Mutations in a minibinder against cilia- and flagella-associated protein 36

The target was cilia- and flagella-associated protein 36 from Heterotrichida.

Target sequence: MSAMDKMERAMRKIEDFYFGDEDNTGEQMFNTFAKKYSNLFTADMKVTETENKIEHTLAYQEFQHLFESKLDDLVCSEGLTVEEFFKLLQSQSKDDEDCRVFIQVLLSVSDYSSFVEMMAAFCEQNQ

Starting binder sequence: MSEEEKEKMKKLIIERAENFVEEQQGYIEILEKKGPSETSERIIKMIEKIIEQYVYPAKQGLAKLN

In silico complex, binder last:
Amino acid sequence: MSAMDKMERAMRKIEDFYFGDEDNTGEQMFNTFAKKYSNLFTADMKVTETENKIEHTLAYQEFQHLFESKLDDLVCSEGLTVEEFFKLLQSQSKDDEDCRVFIQVLLSVSDYSSFVEMMAAFCEQNQ
Amino acid sequence: MSEEEKEKMKKLIIERAENFVEEQQGYIEILEKKGPSETSERIIKMIEKIIEQYVYPAKQGLAKLN
């Protein structure tokens, strides 16, 4: 199987995972996340809406870590390293707008997660 | 950390979350303008899940503040 065939298979696995076409994979991930942070999803709006938003952002950070770990699993299951997958996908993005947007979505999710981690670390240090 | 500093940080985090959602909506628009394909429809569903299941509660809380 060529490296391009492996890349296409990995991309489809990532899409199937997030589209929810596979048996409750996205639901399982959401349920795991919700169970871990159930008190944040039931937080009282009357108490502090701004603090609730920050806690929801930090809980999203934990989901982002799970998302990146799952991405790694899906890509490696097709015989690619994440680095190889990303390089192949970048080479295709010049001619395929779906591939280009897919990369941008992955990067933007990672960038948002990094921002949230930085803010949480700063708040913890300055308590 | 002072109450002023905490409030500025919360505001920054909220603004970043709003910008993130707006960015994802922009990606959906790009894929919709390009025309339908099996791949683009799958990517749009992925983005919609990200917005609705994991970011939407923060956006709802912000709207109620205003």

All structures and outcomes were computed from predictions of the binding interface, and none was measured.

Design 1 introduced Q24H, Y27W and I30T into the binder's first helix and scored below the starting design, which remained the running best. Originally, Q24 hydrogen-bonded to target S108, Y27 lay against target V101, Q104 and V105, and I30 touched target E97. The mutant could not be placed reliably on the target. Larger rings may have fitted this surface poorly, but no mutation could be singled out.

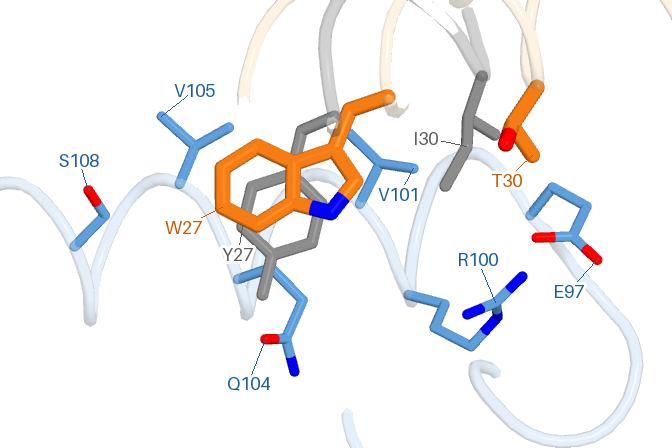
Binder mutations Y27W and I30T near target E97, V101, Q104 and V105, with old side chains in gray, new ones in orange and target residues in blue. Dashes in these pictures mark polar contacts in a single prediction; only those that persist from model to model count as bonds in the text.

Design 2 made Q60I in the second helix and scored level with the running best. Neither glutamine nor isoleucine kept a consistent contact with the target, which probably explained the indifference. The mutation was not kept.

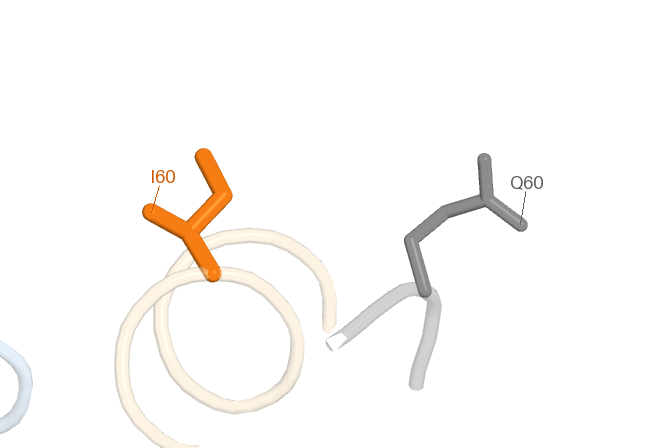
Binder mutation Q60I, with the old binder overlaid on the new pose and no target residue near enough to draw.

Design 3 combined I13V in the first helix with M46Q and Y54L in the second, and was predicted to destabilize the complex greatly. Binder I13 had rested on target M119, M46 on target F19, F102 and V105, and Y54 on target F30. No dependable binding arrangement emerged afterward. Shrinking two side chains and making another polar plausibly eroded this hydrophobic packing, and the set was discarded.

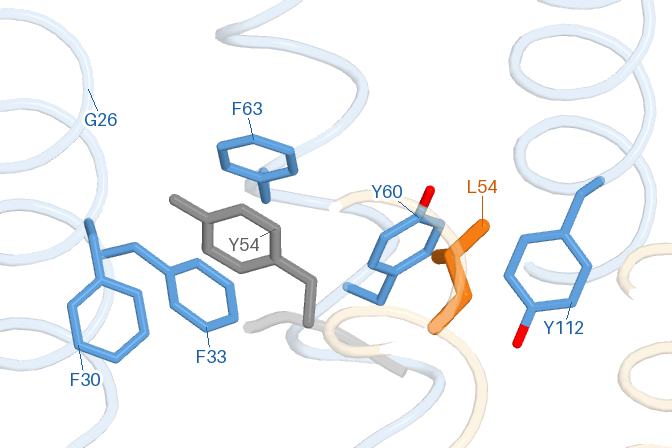
Binder mutation Y54L, overlaid on the earlier pose, near target F30, F33 and Y112.

Design 4 paired K10L with A17V in the first helix and was predicted to be harmful. Binder K10 had no regular partner on the target, whereas A17 sat against target Y112. The mutant's placement was uncertain, so crowding of that ring by the branched valine was only a possible cause. Neither mutation was retained.

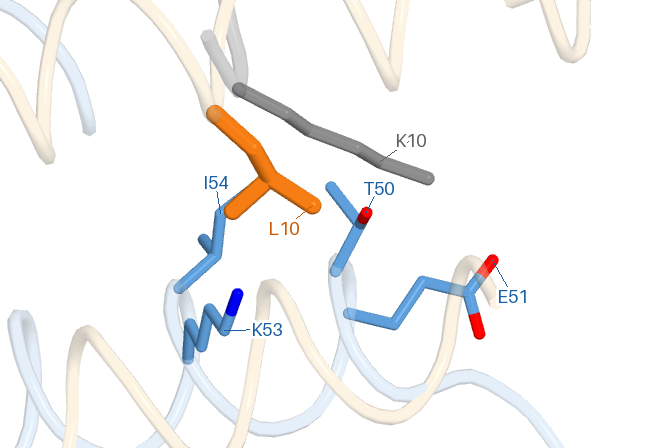
Binder mutation K10L, overlaid on the earlier pose, near target T50, E51, K53 and I54.

Design 5 placed T39H at the start of the second helix and was predicted to stabilize the complex. Threonine had touched only target D98. Histidine kept that contact, reached target M11 and hydrogen-bonded to target E15, suggesting that a longer polar side chain suited this acidic patch. Elsewhere, binder I50 gained target Y18 and binder M46 lost target F19. This became the running best.

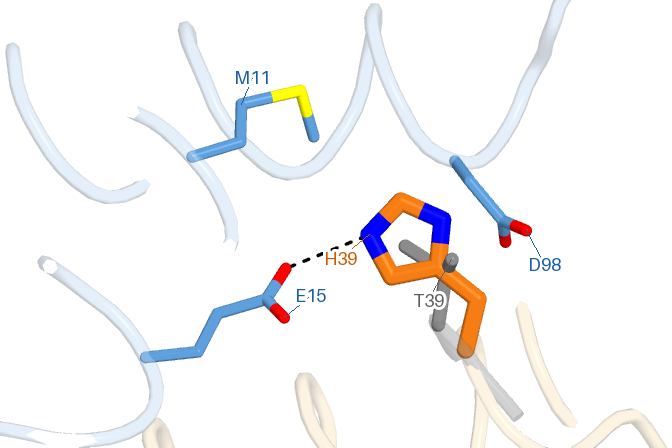
Binder mutation T39H with target M11, E15 and D98.

Design 6 added R16K in the first helix and I50N and P57L in the second, and scored above the running best. Binder R16 had formed a salt bridge with target D111 and leaned on target Y112 and F115; lysine instead hydrogen-bonded to target S114 and touched target M118. Position 50 exchanged packing against target Y18 and V109 for hydrogen bonds to Y18 and the backbone of target V105. Position 57 moved from target A34 to F115. Removing proline may have regularized the helix while asparagine satisfied polar groups on the target, but their contributions were not separated. All three mutations were carried forward.

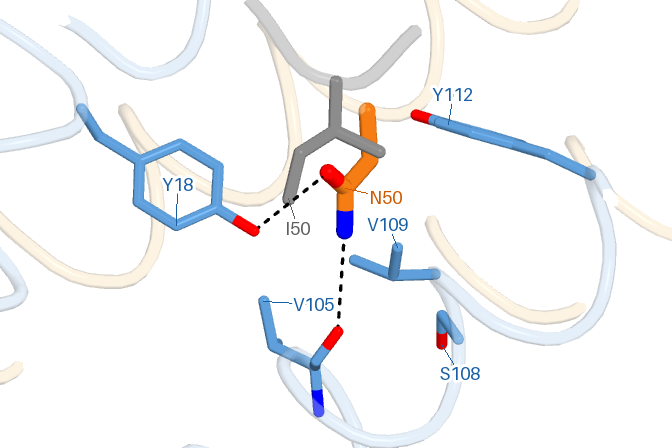
Binder mutation I50N with target Y18, V105, S108, V109 and Y112.

Design 7, with Y27R in the first helix, S37T in the connecting loop and K49R in the second helix, scored far below the running best. Binder R27 still met target V101 and Q104 and gained a hydrogen bond to the latter, while T37 preserved the bond to target D98. Binder R49 kept the salt bridge to target E27 and added a bond to the backbone of target Y18. These local contacts did not explain the drop, although farther away binder M1 lost target F122 and N126, and binder F20 lost target S108. The set was dropped.

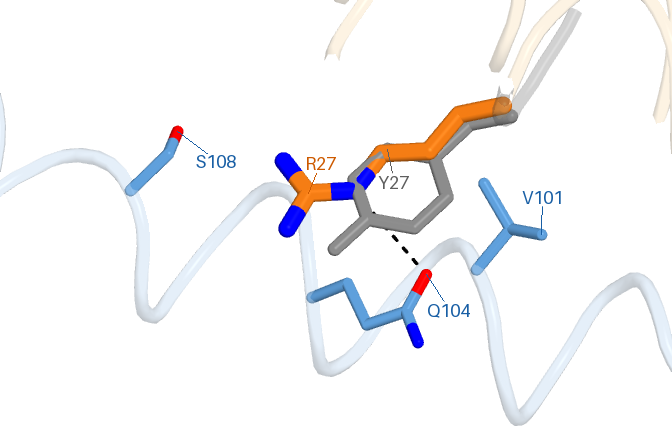
Binder mutation Y27R with target V101, Q104 and S108.

Design 8 made I47N and Y54W in the second helix and was predicted to be very harmful. Binder I47 had packed against target V105, whereas asparagine only grazed target V101 and V105. Binder Y54, by then resting on target D111, Y112 and F115, gave way to a tryptophan on target S114 and M118, and binder I13 lost target F115 and M119. Either added polarity or added bulk could have disrupted the packing. The running best was unchanged.

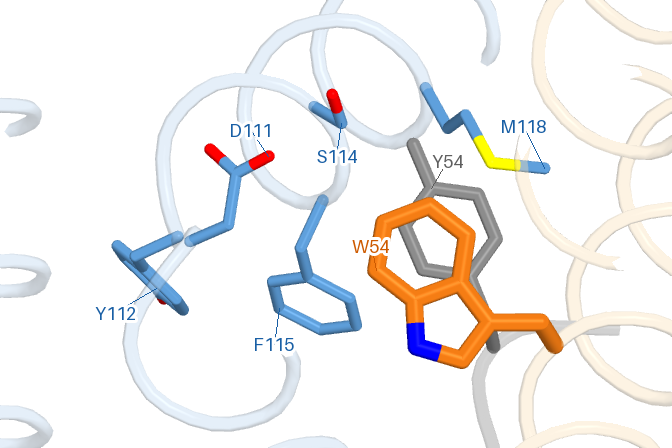
Binder mutation Y54W with target D111, Y112, S114, F115 and M118.

Design 9 applied the reversions H39T and L57P, which were predicted to destabilize the complex. Position 39 kept target D98 but lost target M11 and the hydrogen bonds that histidine then made to target E8 and E15. Proline left target F115 and merely brushed target V116 and M119, and the binder shifted on the target. The result supported the joint value of H39 and L57, and both stayed.

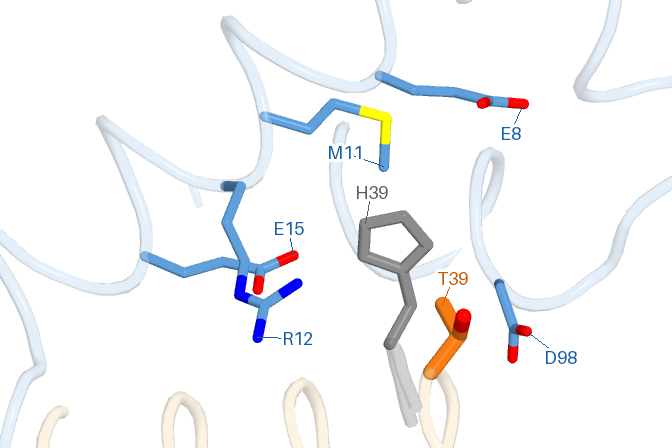
Binder mutation H39T with target E8, M11, E15 and D98.

Design 10 carried Q24Y alone and scored far below the running best. Glutamine at this first-helix position had hydrogen-bonded to target S108, and with tyrosine no reliable complex was obtained. As with the histidine in design 1, a rigid ring may have been unable to replace a slender, flexible amide. Binder Q24 was retained.

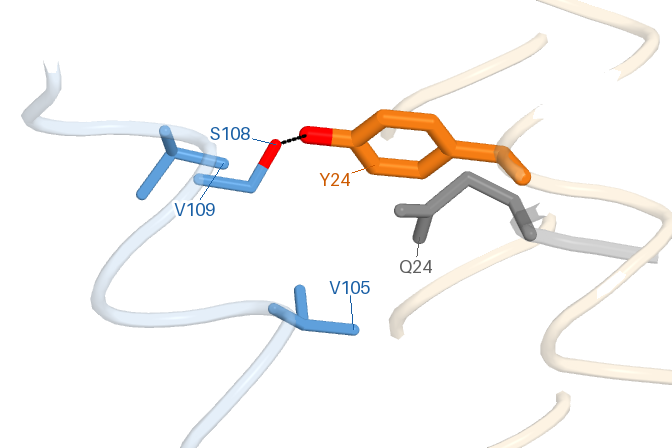
Binder mutation Q24Y with target V105, S108 and V109.

Design 11 brought together K16I in the first helix and H39R and Q53N in the second, and was predicted to be harmful. Isoleucine kept target M118 but could not bond to target S114, while N53, like glutamine, touched target F30. Arginine formed salt bridges with target E8, D96 and D98 but gave up target M11 and E15. Hydrogen bonds from binder S37 to target D98 and from binder N50 to target Y18 also disappeared. These losses may have outweighed the new charge pairing, and the design was set aside.

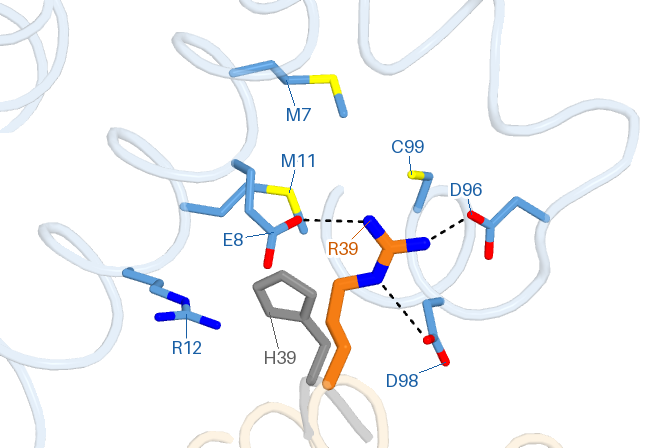
Binder mutation H39R with target E8, M11, D96 and D98.

Design 12 introduced M9I in the first helix, S37D in the loop and Y56H in the second helix, and scored below the running best. Position 9 stayed on target F122, but position 56 lost target A34. Aspartate replaced serine's hydrogen bond to target D98 with a negative charge beside that acid. Repulsion was a plausible contributor, though it was not tested alone. None of the mutations was kept.

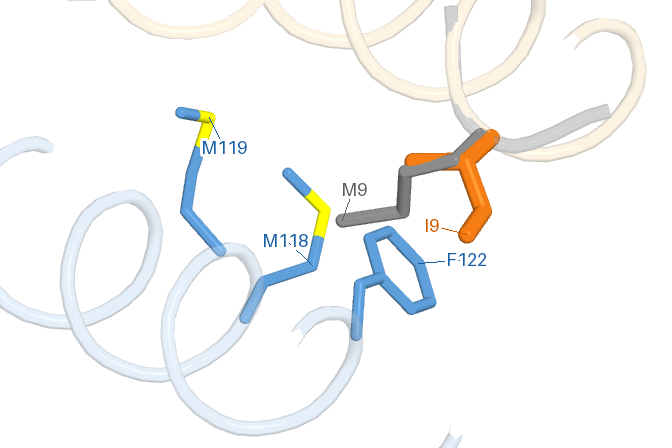
Binder mutation M9I with target M118, M119 and F122.

Design 13, comprising Y27T and K34Y in the first helix and A58F in the second, was predicted to destabilize the complex severely. Binder Y27 had covered target V101 and Q104, K34 had formed a salt bridge with target D98, and A58 had only skimmed target F115. The mutant had no trustworthy placement and was not pursued. Loss of the ring, loss of the charge or crowding at position 58 could each have contributed.

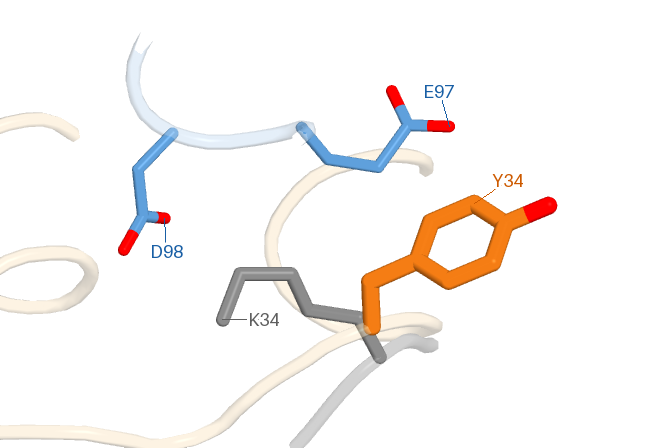
Binder mutation K34Y, overlaid on the earlier pose, near target E97 and D98.

Design 14 made A58M and was predicted to be harmless but no improvement. Methionine, like alanine, made only glancing contact with target F115, so its extra length apparently added no useful packing. The running best kept alanine.

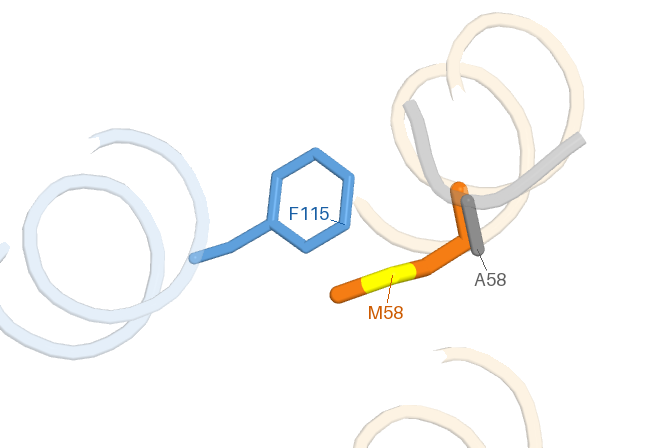
Binder mutation A58M with target F115.

Design 15 put K49P into the second helix and was predicted to be strongly harmful. Lysine had formed a salt bridge with target E27, and the mutant could not be positioned with confidence. Proline lacks both the charge and the backbone amide hydrogen that a helix uses, so it may have distorted this binding helix. It was rejected.

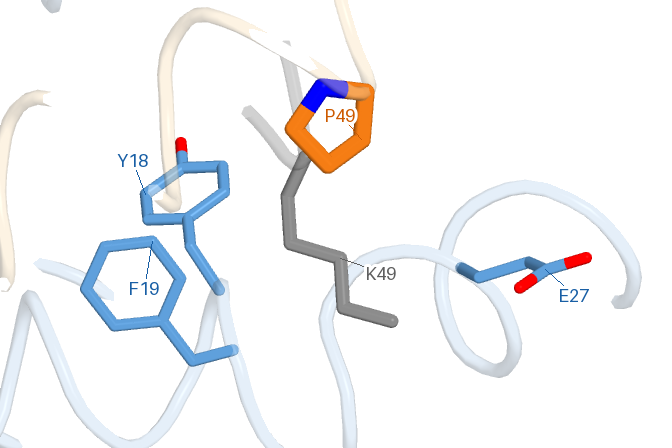
Binder mutation K49P with target Y18, F19 and E27.

Design 16 paired E5Q in the first helix with K49Q and scored about the same as the running best. Position 5 remained at the fringe of target N126. Binder Q49 traded the salt bridge for packing against target Y18 and E27 and a hydrogen bond to the Y18 backbone. The charge thus seemed replaceable, pointing to helix disruption as the likelier problem with proline. Neither mutation was adopted.

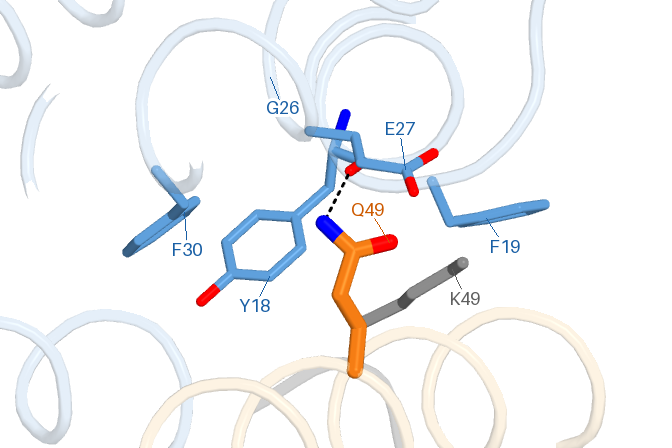
Binder mutation K49Q with target Y18, F19 and E27.

Design 17 combined Q53N and Q60I in the second helix and was predicted to stabilize the complex. The shorter N53 kept target F30 and gained packing and a hydrogen bond with target Y112. Position 60, which by then hydrogen-bonded to target S38, instead lay against target Y37 and S38. Binder N50 also bonded to target Y112, and the binder's L57 backbone to target Y37, although binder K16 lost target S114 and binder Y54 lost target Y112. Q60I had been neutral in design 2 and Q53N had been part of the lower-scoring design 11, so the benefit probably depended on the surrounding sequence. Both were kept.

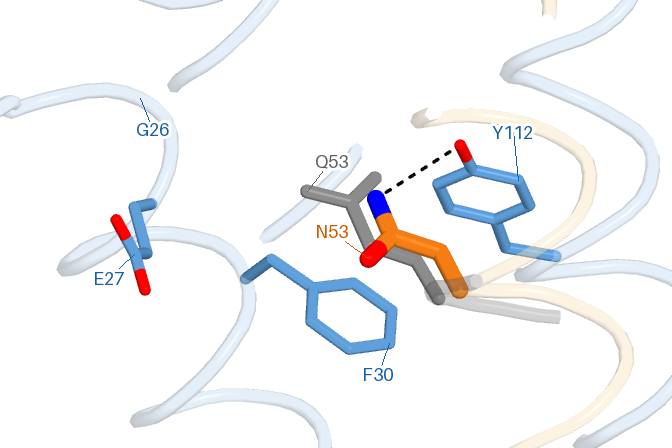
Binder mutation Q53N with target E27, F30 and Y112.

Design 17 was the best overall. It carried R16K, T39H, I50N, Q53N, P57L and Q60I, scored far above the starting design and had a confidently predicted interface.

Final binder sequence: MSEEEKEKMKKLIIEKAENFVEEQQGYIEILEKKGPSEHSERIIKMIEKNIENYVYLAKIGLAKLN

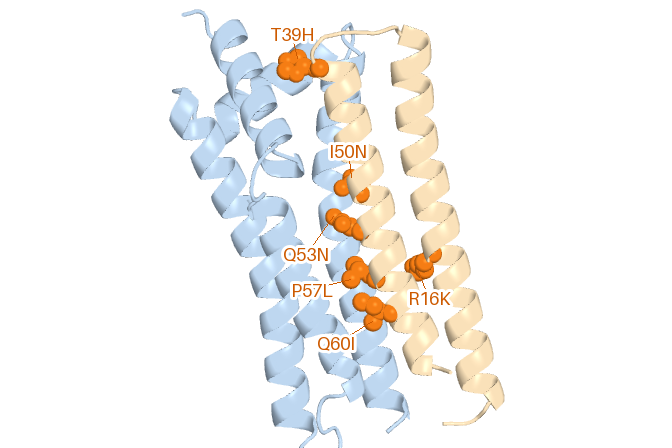
The whole final complex, with the target in pale blue, the binder in pale orange and side chains that differ from the start as orange spheres.

Overall, the predictions favored two helices that covered the target's hydrophobic surface with well-fitted nonpolar side chains. In the second helix, binder M46 and I47 met target V105, with M46 also reaching target Y18, F19 and F102. Binder Y54 lay on target F115, L57 among target F30, F33, Y37, Y112 and F115, and I60 on target Y37. In the first helix, binder I13 covered target F115 and M119, and aromatic Y27 covered target V101 and Q104. Most of these positions were changed only in groups, so their individual importance remained an inference.

The predictions also favored specific polar partners. The clearest, each supported by a single mutation, were histidine at binder position 39 for target M11, E15 and D98, and glutamine at 24 for target S108. Short amides at binder positions 50 and 53 suited the target's Y18 and Y112, while binder K34 and S37 complemented target D98. The predictions disfavored proline within the second helix and a ring at position 24. With less certainty, they also disfavored an acid beside target D98, polar replacements at binder positions 46 and 47, and replacement of binder Y27 or Y54.